The target is a DUF6566 domain-containing protein from Bacteria candidate phyla.

Target sequence: MVQRKIFPAYGGYNVAVASEQMKDGKWAAVATITHSTGTGQRIIDLPIPNQRFETEEEAERSVVKMAMEWIDRNAPSEESGDPAKVA

Starting antibody Fv, with heavy (HC) and light (LC) chains each numbered sequentially: VH: QVQLVQSGAEVKKPGASVKLSCKASGFTFTESYMSWVRQAPGQGLEWMGEIFVGFGITNYAQKFQGRVTITADTSTSTAYMELSSLRSEDTAVYYCARRDRYYEIPKDSDEPPQGQSWGQGTLVTVSS VL: DIQMTQSPSSLSASVGDKVTITCHASQGIIDQLAWYQQKPGKAPKPLIYAASLRESGVPSRFSGGGSGADYTLTISSLQPEDFATYYCQQYLQYPLTFGQGTKVEIK

Co-folded model of the target and the binder:
Amino acid sequence: MVQRKIFPAYGGYNVAVASEQMKDGKWAAVATITHSTGTGQRIIDLPIPNQRFETEEEAERSVVKMAMEWIDRNAPSEESGDPAKVA
Amino acid sequence: QVQLVQSGAEVKKPGASVKLSCKASGFTFTESYMSWVRQAPGQGLEWMGEIFVGFGITNYAQKFQGRVTITADTSTSTAYMELSSLRSEDTAVYYCARRDRYYEIPKDSDEPPQGQSWGQGTLVTVSS
Amino acid sequence: DIQMTQSPSSLSASVGDKVTITCHASQGIIDQLAWYQQKPGKAPKPLIYAASLRESGVPSRFSGGGSGADYTLTISSLQPEDFATYYCQQYLQYPLTFGQGTKVEIK
């Protein structure tokens, strides 16, 4: 299907990103978060990012930021407060 | 179990407003999108708009901008759609639909949880 | 706005036939495409999301394909319960938009 770039995240999460150039020359991107756990797999589709950007990199960076914010809110943290290890 | 239960059928005169409700249960209401889609008799599906419940952020199709208002009441887990200045061409079945942001697949399962749910529909008839 | 155009508008087929419905987006939509089945008097039933992923409980004879701006729904061996109207929908950007529908009728 569509080619995805994989961005490793901390805590064993992965962010799969795809982008496309729109009709007006601007770029849109989408992201999916995956996390394989001992009890299964979590798949998280992010909200529709109804923003367009001048470059592919800007679009991708925007959805990666959204994905990292979700992971920060929802990923378990260690008792000591240390950040989860990036996979 | 996810359920979306819509309010009952309405008969309205042109120029009136209608406010429909969609009571949600079985999921985290504040983490979902609640959409409204209508279907005129014998016609296709028409997306009207949606609300991201947790932030109260709405997006509307331009055709309905200025006439439609979508809201949510988190204390009752109920989404609402109000359409004003009704015309006979607004006669349709109005559906609410939920879109989830995420789902989990248990390790020993080969089927994902259902991520989308639709209400039963509400008929609105606009006649003079 | 992203316009969605389905082909054909209707088709007649027999039980056991392979049926293919196409959906063309006016620009690329990054696989952000859903398919729905609707029977008269019923709410639409979700079939496919992300262009190719089946919703829970959807039989394996339903498959989605395509990329960019052009997508397909395929029913590999049509069953009596599959006679319905099928809709595609893009959800890359607002406003979300549906195709006009494809009615699949018994021959």
């Amino acid at each position: 299907m569509v080619q995805r770039k994989i961005f490793p995240a901390y805590g064993g999460y992965n962010v799969a990103v795809a982008s496309e150039q729109m009709k007006d020359g601007k770029w849109a991107a989408v992201a999916t978060i995956t996390h394989s756990t001992g009890t299964g797999q979590r798949i998280i589709d992010l909200p529709i990012p109804n923003q367009r950007f001048e470059t592919e990199e800007e679009a991708e960076r925007s959805v990666v930021k959204m994905a990292m914010e979700w992971i920060d809110r929802n990923a378990p943290s260690e008792e000591s407060g240390d950040p989860a290890k990036v996979a | 179990q996810v359920q979306l239960v819509q309010s009952g059928a309405e008969v309205k005169k042109p120029g009136a407003s209608v406010k429909l409700s969609c009571k949600a249960s079985g999921f985290t209401f504040t983490e979902s999108y609640m959409s409204w889609v209508r279907q005129a008799p014998g016609q296709g599906l028409e997306w009207m708009g949606e609300i991201f419940v947790g932030f109260g952020i709405t997006n509307y199709a331009q055709k309905f901008q200025g006439r439609v208002t979508i809201t949510a009441d988190t204390s009752t887990s109920t989404a609402y759609m109000e359409l004003s200045s009704l015309r006979s061409e607004d006669t349709a079945v109005y559906y609410c639909a939920r879109r989830d942001r995420y789902y989990e697949i248990p390790k020993d399962s080969d089927e994902p949880p259902q991520g989308q749910s639709w209400g039963q529909g509400t008929l609105v008839t606009v006649s003079s | 706005d992203i316009q969605m155009t389905q082909s054909p508008s209707s088709l007649s087929a027999s039980v056991g036939d392979k049926v293919t419905i196409t959906c063309h987006a006016s620009q690329g939509i990054i696989d952000q495409l859903a398919w729905y089945q609707q029977k008269p008097g019923k709410a639409p039933k979700p079939l496919i999301y992300a262009a190719s992923l089946r919703e829970s409980g959807v039989p394996s004879r339903f498959s989605g394909g395509g990329s960019g701006a052009d997508y397909t729904l395929t029913i590999s061996s049509l069953q009596p319960e599959d006679f319905a109207t099928y809709y595609c929908q893009q959800y890359l950007q607002y406003p979300l938009t549906f195709g006009q529908g494809t009615k699949v009728e018994i021959k």

None of these binders was made or tested, so all structures and binding effects are predictions.

Round 1 changes HC Ile105, which shares a backbone hydrogen bond with the target's Gln41, to Val. How should this variant rank against the starting design?

Prediction: Level with it. Valine keeps the bond, which probably depends little on the side chain. The start remains the working design.

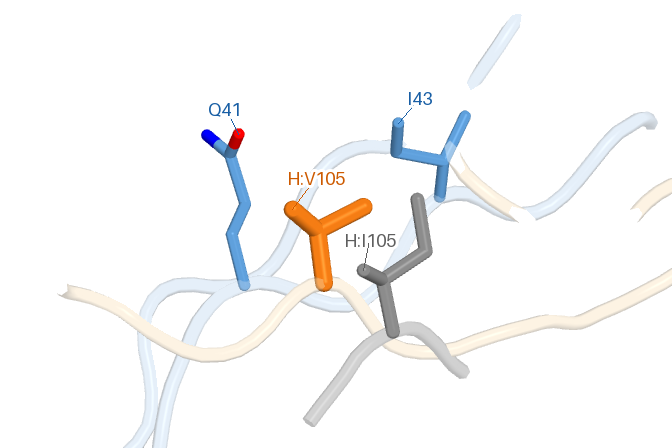
HC Ile105 to Val near target Gln41 and Ile43, with the old side chain gray, the new orange and target residues blue. Throughout, dashed lines are the polar contacts of just the one model drawn; some don't hold up in repeat predictions, and the text doesn't count them.

LC Ile30 packs against target Ala18, Ser19, Glu20, Ala28 and Val30, and its backbone hydrogen-bonds to Glu20. Is LC Ile30 to Tyr an upgrade for binding?

Prediction: No, it's a large downgrade. No reliable bound arrangement emerges, perhaps because the ring is too bulky for this snug site.

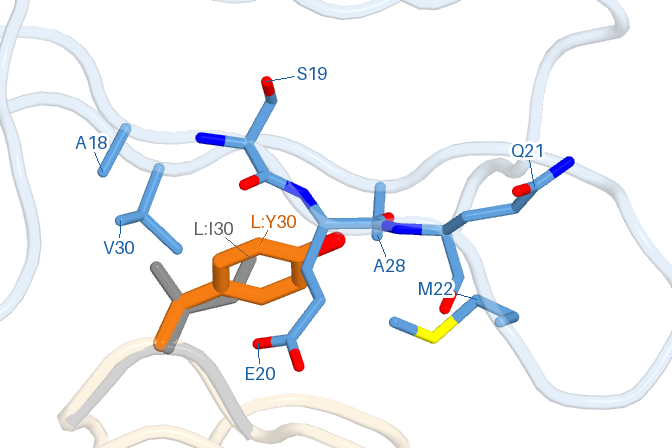
LC Ile30 to Tyr, overlaid on the earlier pose by target Ala18, Glu20 and Val30.

LC Gly28 only grazes target Glu20 and Met22. Is LC Gly28 to Tyr expected to bind more strongly?

Prediction: Yes, it appears stronger. The ring lies against Glu20, Met22 and Lys23, probably covering surface that glycine leaves bare. This becomes the working design.

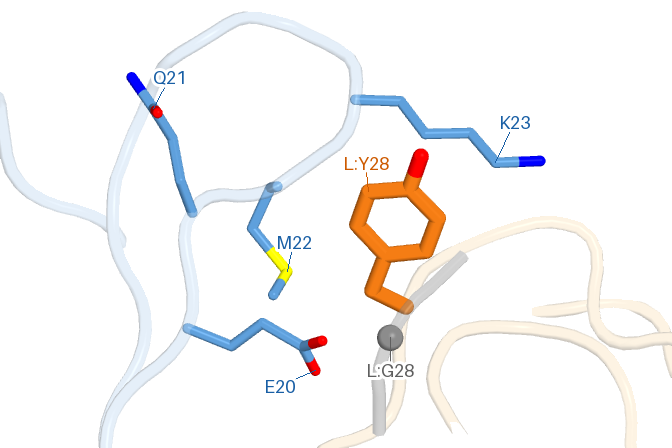
LC Gly28 to Tyr beside target Glu20, Met22 and Lys23.

Round 4 combines HC Tyr102 to Trp, HC Ile105 to Val and LC Tyr28 to Gly. The old residues touch target Ile44, Gln41 and the Glu20 to Lys23 stretch, respectively. Where should this variant rank?

Prediction: Below the working design. HC Trp102 shifts to target Arg42, HC Val105 loses the backbone bond, and LC Gly28 makes little contact. Undoing round 3 probably hurts, though the other changes may contribute.

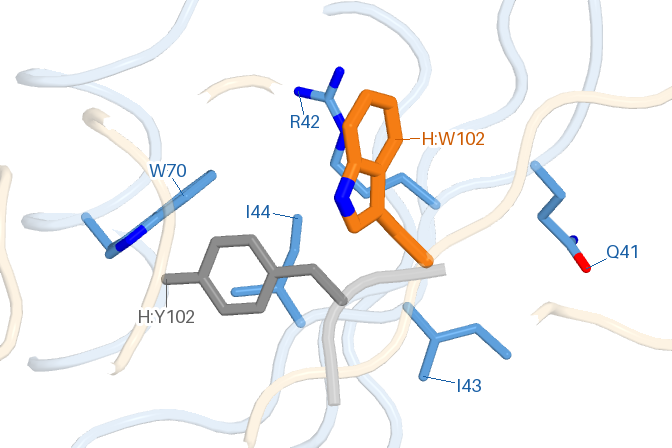
HC Tyr102 to Trp near target Arg42, Ile44 and Trp70.

Is LC Tyr28 to Ala, which replaces the ring resting on target Glu20, Met22 and Lys23, an upgrade?

Prediction: No, it's a downgrade. Alanine reaches only Glu20, and LC Gln27 loses its hydrogen bond to the backbone of target Lys23. The larger side chain seems to steady this loop.

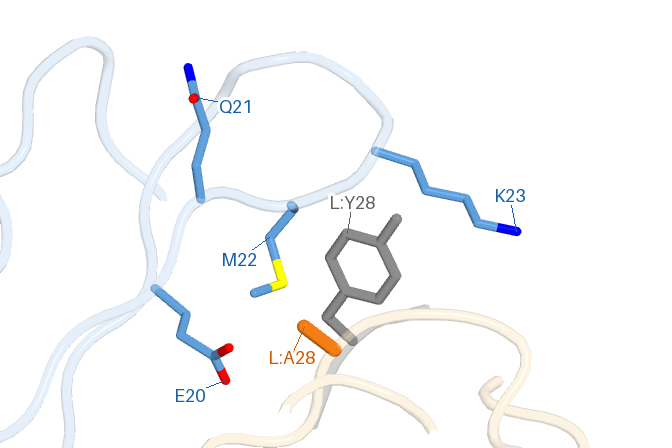
LC Tyr28 to Ala beside target Glu20, Met22 and Lys23.

LC Gln27 contacts target Met22 and Lys23, LC Gln93 hydrogen-bonds to Arg52, and LC Tyr94 touches Pro47 and Asn50. Do LC Gln27 to Gly, Gln93 to Arg and Tyr94 to Thr together strengthen binding?

Prediction: No, it appears much weaker, with no dependable placement on the target. Lost packing and a positive charge facing Arg52 are both plausible causes.

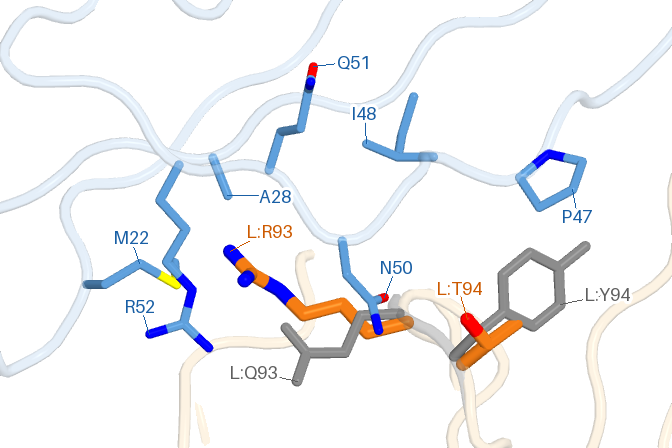
LC Gln93 to Arg and Tyr94 to Thr, overlaid on the earlier pose by target Pro47, Asn50 and Arg52.

HC Pro106 brushes target Thr39 and Gly40. How should HC Pro106 to Gln rank?

Prediction: Level with the working design, which stays. Glutamine makes equally faint contact, suggesting this side chain contributes little.

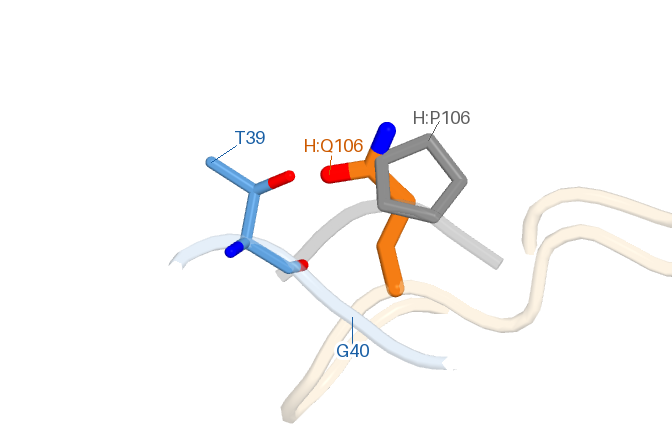
HC Pro106 to Gln near target Thr39 and Gly40.

LC Leu92 lightly touches target Met22, Val30 and Ile48. Is LC Leu92 to Tyr an upgrade?

Prediction: No, it's a steep downgrade. Tyrosine packs against Val30 and Ile48, but LC Gln27 loses its Met22 contact and Lys23 bond, turning to target Arg52, and LC Ile30 leaves target Ser19. The ring may dislodge the neighboring loop.

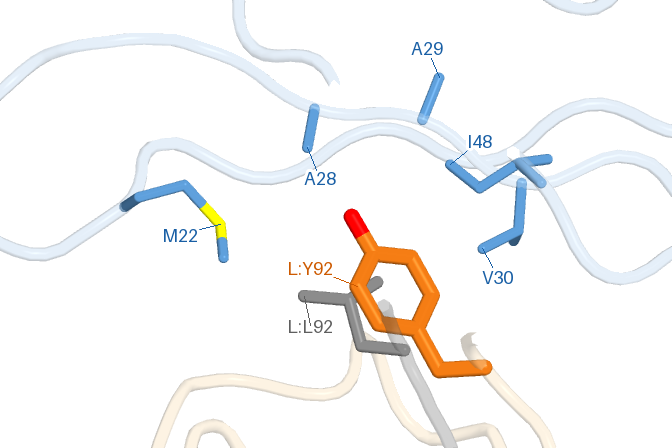
LC Leu92 to Tyr among target Met22, Val30 and Ile48.

LC Ile30 now also reaches target Val2 and Ala29, alongside its earlier partners. With LC Tyr28 present, does LC Ile30 to Tyr bind more strongly?

Prediction: No, it appears far weaker. Again the model finds no convincing complex, consistent with too little room for a ring.

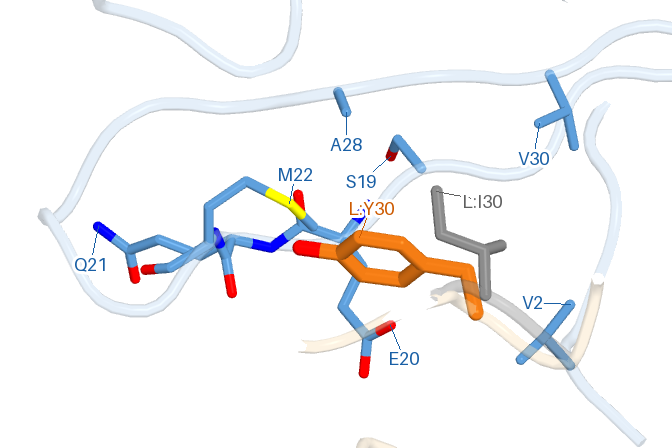
LC Ile30 to Tyr, overlaid on the earlier pose by target Val2, Glu20 and Val30.

Round 10 changes LC Leu92, at the edge of target Met22, Val30 and Ile48, to Asp. Where should it rank?

Prediction: Far below the working design, with no trustworthy docking. Burying a charge among these greasy residues is probably costly, so even a light contact can restrict the chemistry.

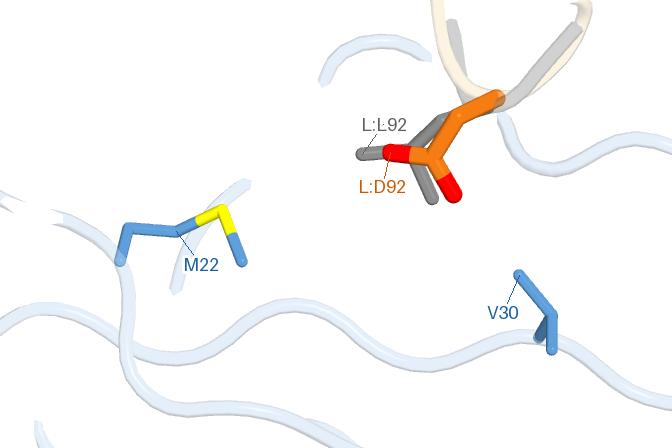
LC Leu92 to Asp, overlaid on the earlier pose by target Met22 and Val30.

HC Glu31 grazes target Arg42, HC Arg99 packs against Pro47, and HC Tyr102 against Ile44. Is combining HC Glu31 to Asp, Arg99 to Glu and Tyr102 to Lys an upgrade?

Prediction: No, it's a major downgrade, and the binding arrangement becomes uncertain. Either the charge reversal or the lysine beside hydrophobic Ile44 could be responsible.

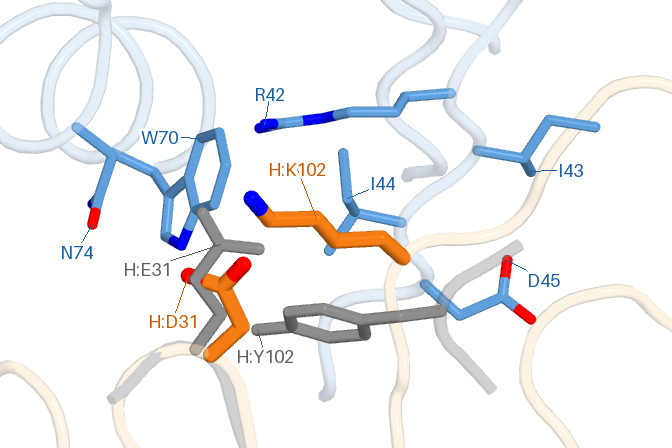
HC Tyr102 to Lys and Glu31 to Asp, overlaid on the earlier pose by target Arg42, Ile44 and Trp70.

Does HC Tyr102 to Arg alone, replacing the ring on target Ile44, strengthen binding?

Prediction: No, it appears much weaker, and no credible complex forms. A positive charge likely suits neither Ile44 nor nearby target Arg42, which may also explain part of round 11.

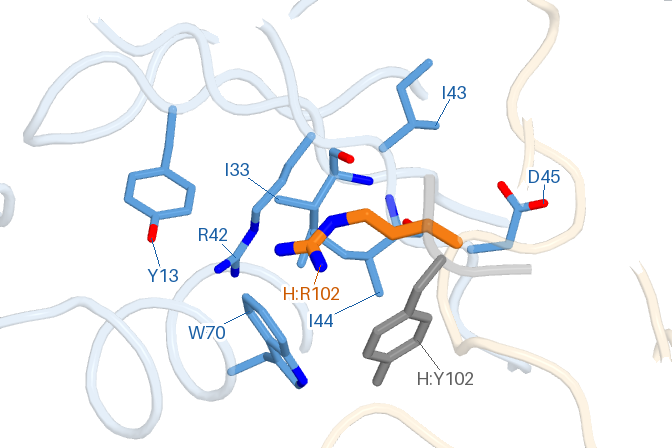
HC Tyr102 to Arg, overlaid on the earlier pose by target Arg42, Ile44 and Trp70.

Round 13 changes LC Ile30, nestled between target Ala18 to Glu20 and Ala28 to Val30, to Met. How should it rank?

Prediction: Below the working design. Methionine keeps much of the packing but loses target Val2, Ala18 and the backbone bond to Glu20. A compact, branched side chain seems to fit better.

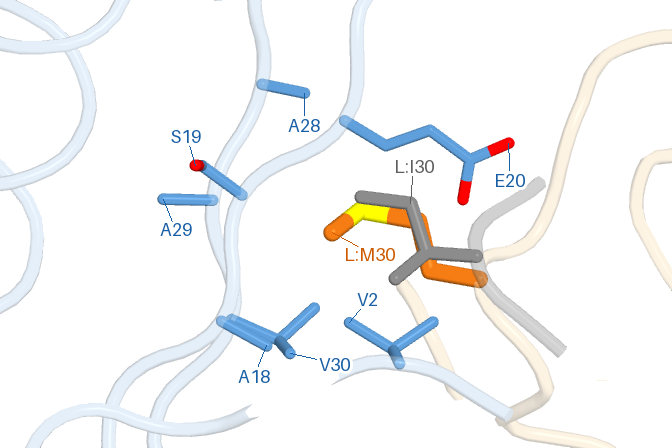
LC Ile30 to Met among target Ala18, Glu20 and Val30.

HC Tyr33 rests against target Leu46 and Pro47. Is HC Tyr33 to Phe an upgrade?

Prediction: Yes, it's an upgrade, and it becomes the working design. Phenylalanine keeps both contacts, while HC Arg99 gains target Ile48 and HC Lys107 gains Thr39. Shedding the hydroxyl may suit this nonpolar patch, though the ring's own contacts don't explain the gain.

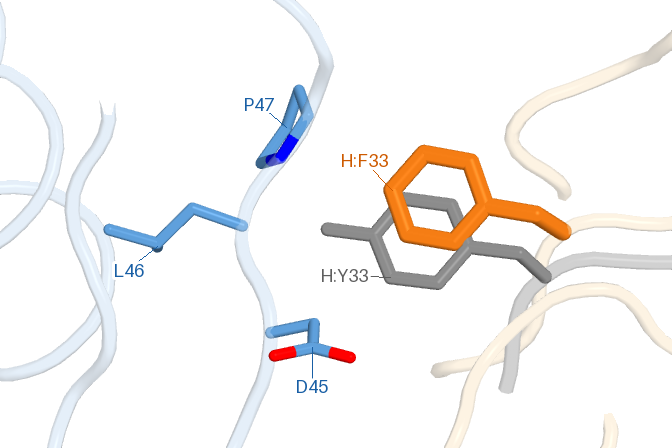
HC Tyr33 to Phe beside target Leu46 and Pro47.

HC Glu104 packs against target Arg42, HC Ile105 skims Gly40 and Gln41, and LC Gln93 hydrogen-bonds to Arg52. Do HC Glu104 to Asp, HC Ile105 to Val and LC Gln93 to Glu together strengthen binding?

Prediction: No, it appears comparable, so none is kept. Both new acids form salt bridges with their arginines and valine bonds to the Gln41 backbone, but LC Ile30 loses target Val30. Exposed salt bridges often add little, since water competes for the charges.

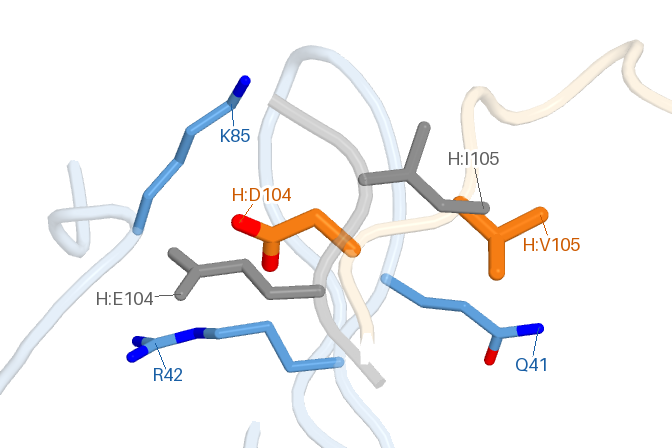
HC Glu104 to Asp and Ile105 to Val near target Gln41 and Arg42.

HC Arg101 has only glancing contact with target Ile43 and Asp45, LC Gln93 bonds to Arg52, and LC Tyr94 touches Ile48 and Asn50. Where should HC Arg101 to Gln, LC Gln93 to Glu and LC Tyr94 to Arg together rank?

Prediction: Above the working design, so all three carry forward. HC Gln101 packs against target Ile44 and Asp45 and bonds twice to the Asp45 backbone. LC Glu93 pairs with target Arg52, and LC Arg94 keeps the backbone bond to Asn50. The closer fit around Asp45 may help, but no single change can be credited.

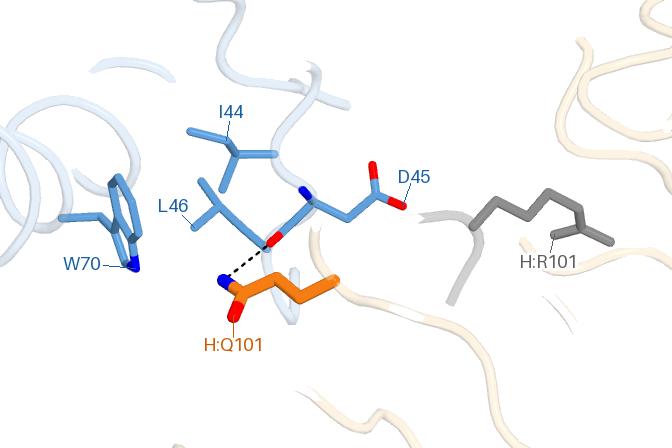
HC Arg101 to Gln near target Ile44 and Asp45, with the old binder overlaid on the new pose.

HC Tyr102 now touches target Arg42, Ile44 and Trp70, LC Ile30 fills its site by Ala18 and Ala28, and LC Leu53 meets Met1. Is combining HC Tyr102 to Ile, LC Ile30 to Leu and LC Leu53 to Ser an upgrade?

Prediction: No, it's a sideways move and is not kept. The new isoleucine retains Ile44 and Trp70, the leucine keeps most of its site, and the serine lets go of Met1. Preserving hydrophobic packing at the first two positions probably limits any loss.

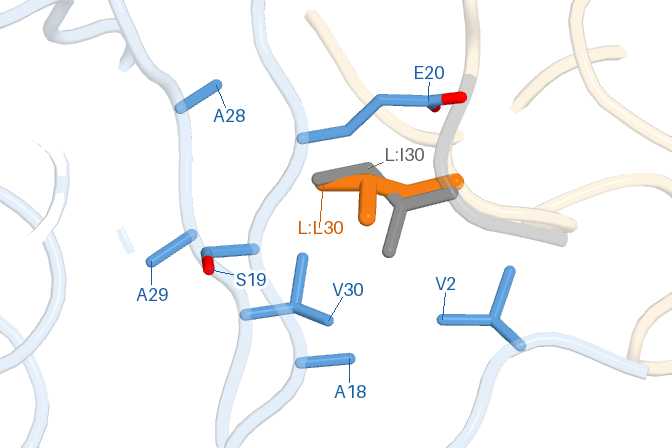
LC Ile30 to Leu among target Val2, Ala18, Glu20 and Ala28.

HC Glu104 forms a salt bridge with target Arg42. Does HC Glu104 to Trp strengthen binding?

Prediction: No, it appears comparable. Tryptophan lies along target Thr39 to Arg42, and this packing may offset the lost charge pair.

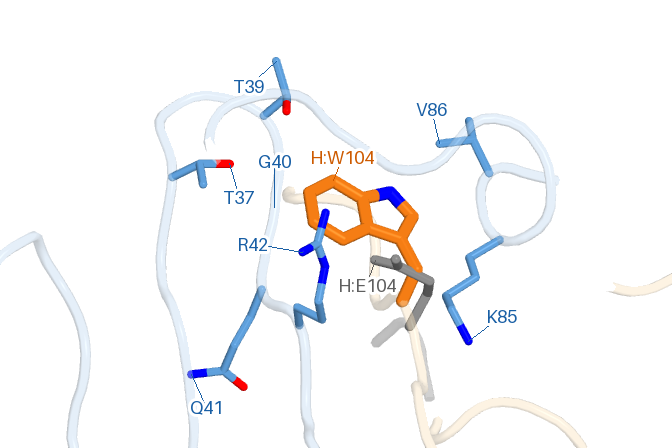
HC Glu104 to Trp alongside target Thr39, Gly40, Gln41 and Arg42.

The best design is that of round 16, predicted to bind far better than the start. It carries HC Phe33 and Gln101, and LC Tyr28, Glu93 and Arg94.

Final sequence: VH: QVQLVQSGAEVKKPGASVKLSCKASGFTFTESFMSWVRQAPGQGLEWMGEIFVGFGITNYAQKFQGRVTITADTSTSTAYMELSSLRSEDTAVYYCARRDQYYEIPKDSDEPPQGQSWGQGTLVTVSS VL: DIQMTQSPSSLSASVGDKVTITCHASQYIIDQLAWYQQKPGKAPKPLIYAASLRESGVPSRFSGGGSGADYTLTISSLQPEDFATYYCQQYLERPLTFGQGTKVEIK

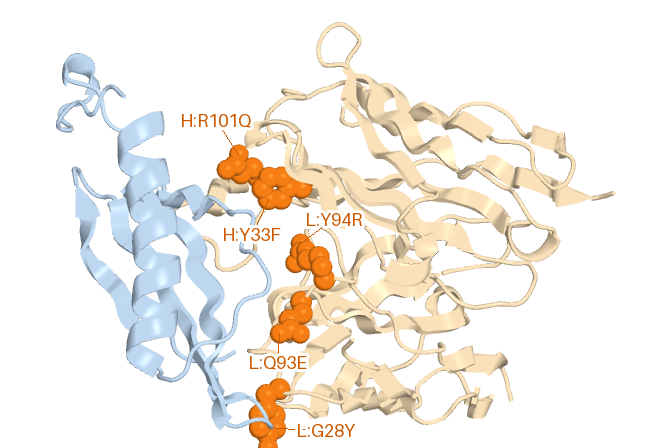
The final complex, with the target pale blue, the binder pale orange and changed side chains as orange spheres.

Against this target, the predictions favor a branched aliphatic residue at LC 30, fitted between target Ala18 and Val30, and tyrosine at LC 28 over Glu20, Met22 and Lys23. The heavy chain's third loop pairs its backbone with target Thr39, Gln41, Ile43 and Asp45. It does well with a hydrophobic side chain at HC 102 against Ile44, while HC 104 to 106 tolerate the substitutions tried. Phenylalanine is preferred at HC 33 beside target Leu46, and HC Gln101, LC Glu93 and LC Arg94 are supported only as a set. The predictions argue against tyrosine or methionine at LC 30, tiny residues at LC 28, tyrosine or aspartate in place of LC Leu92, and a positive charge at HC 102.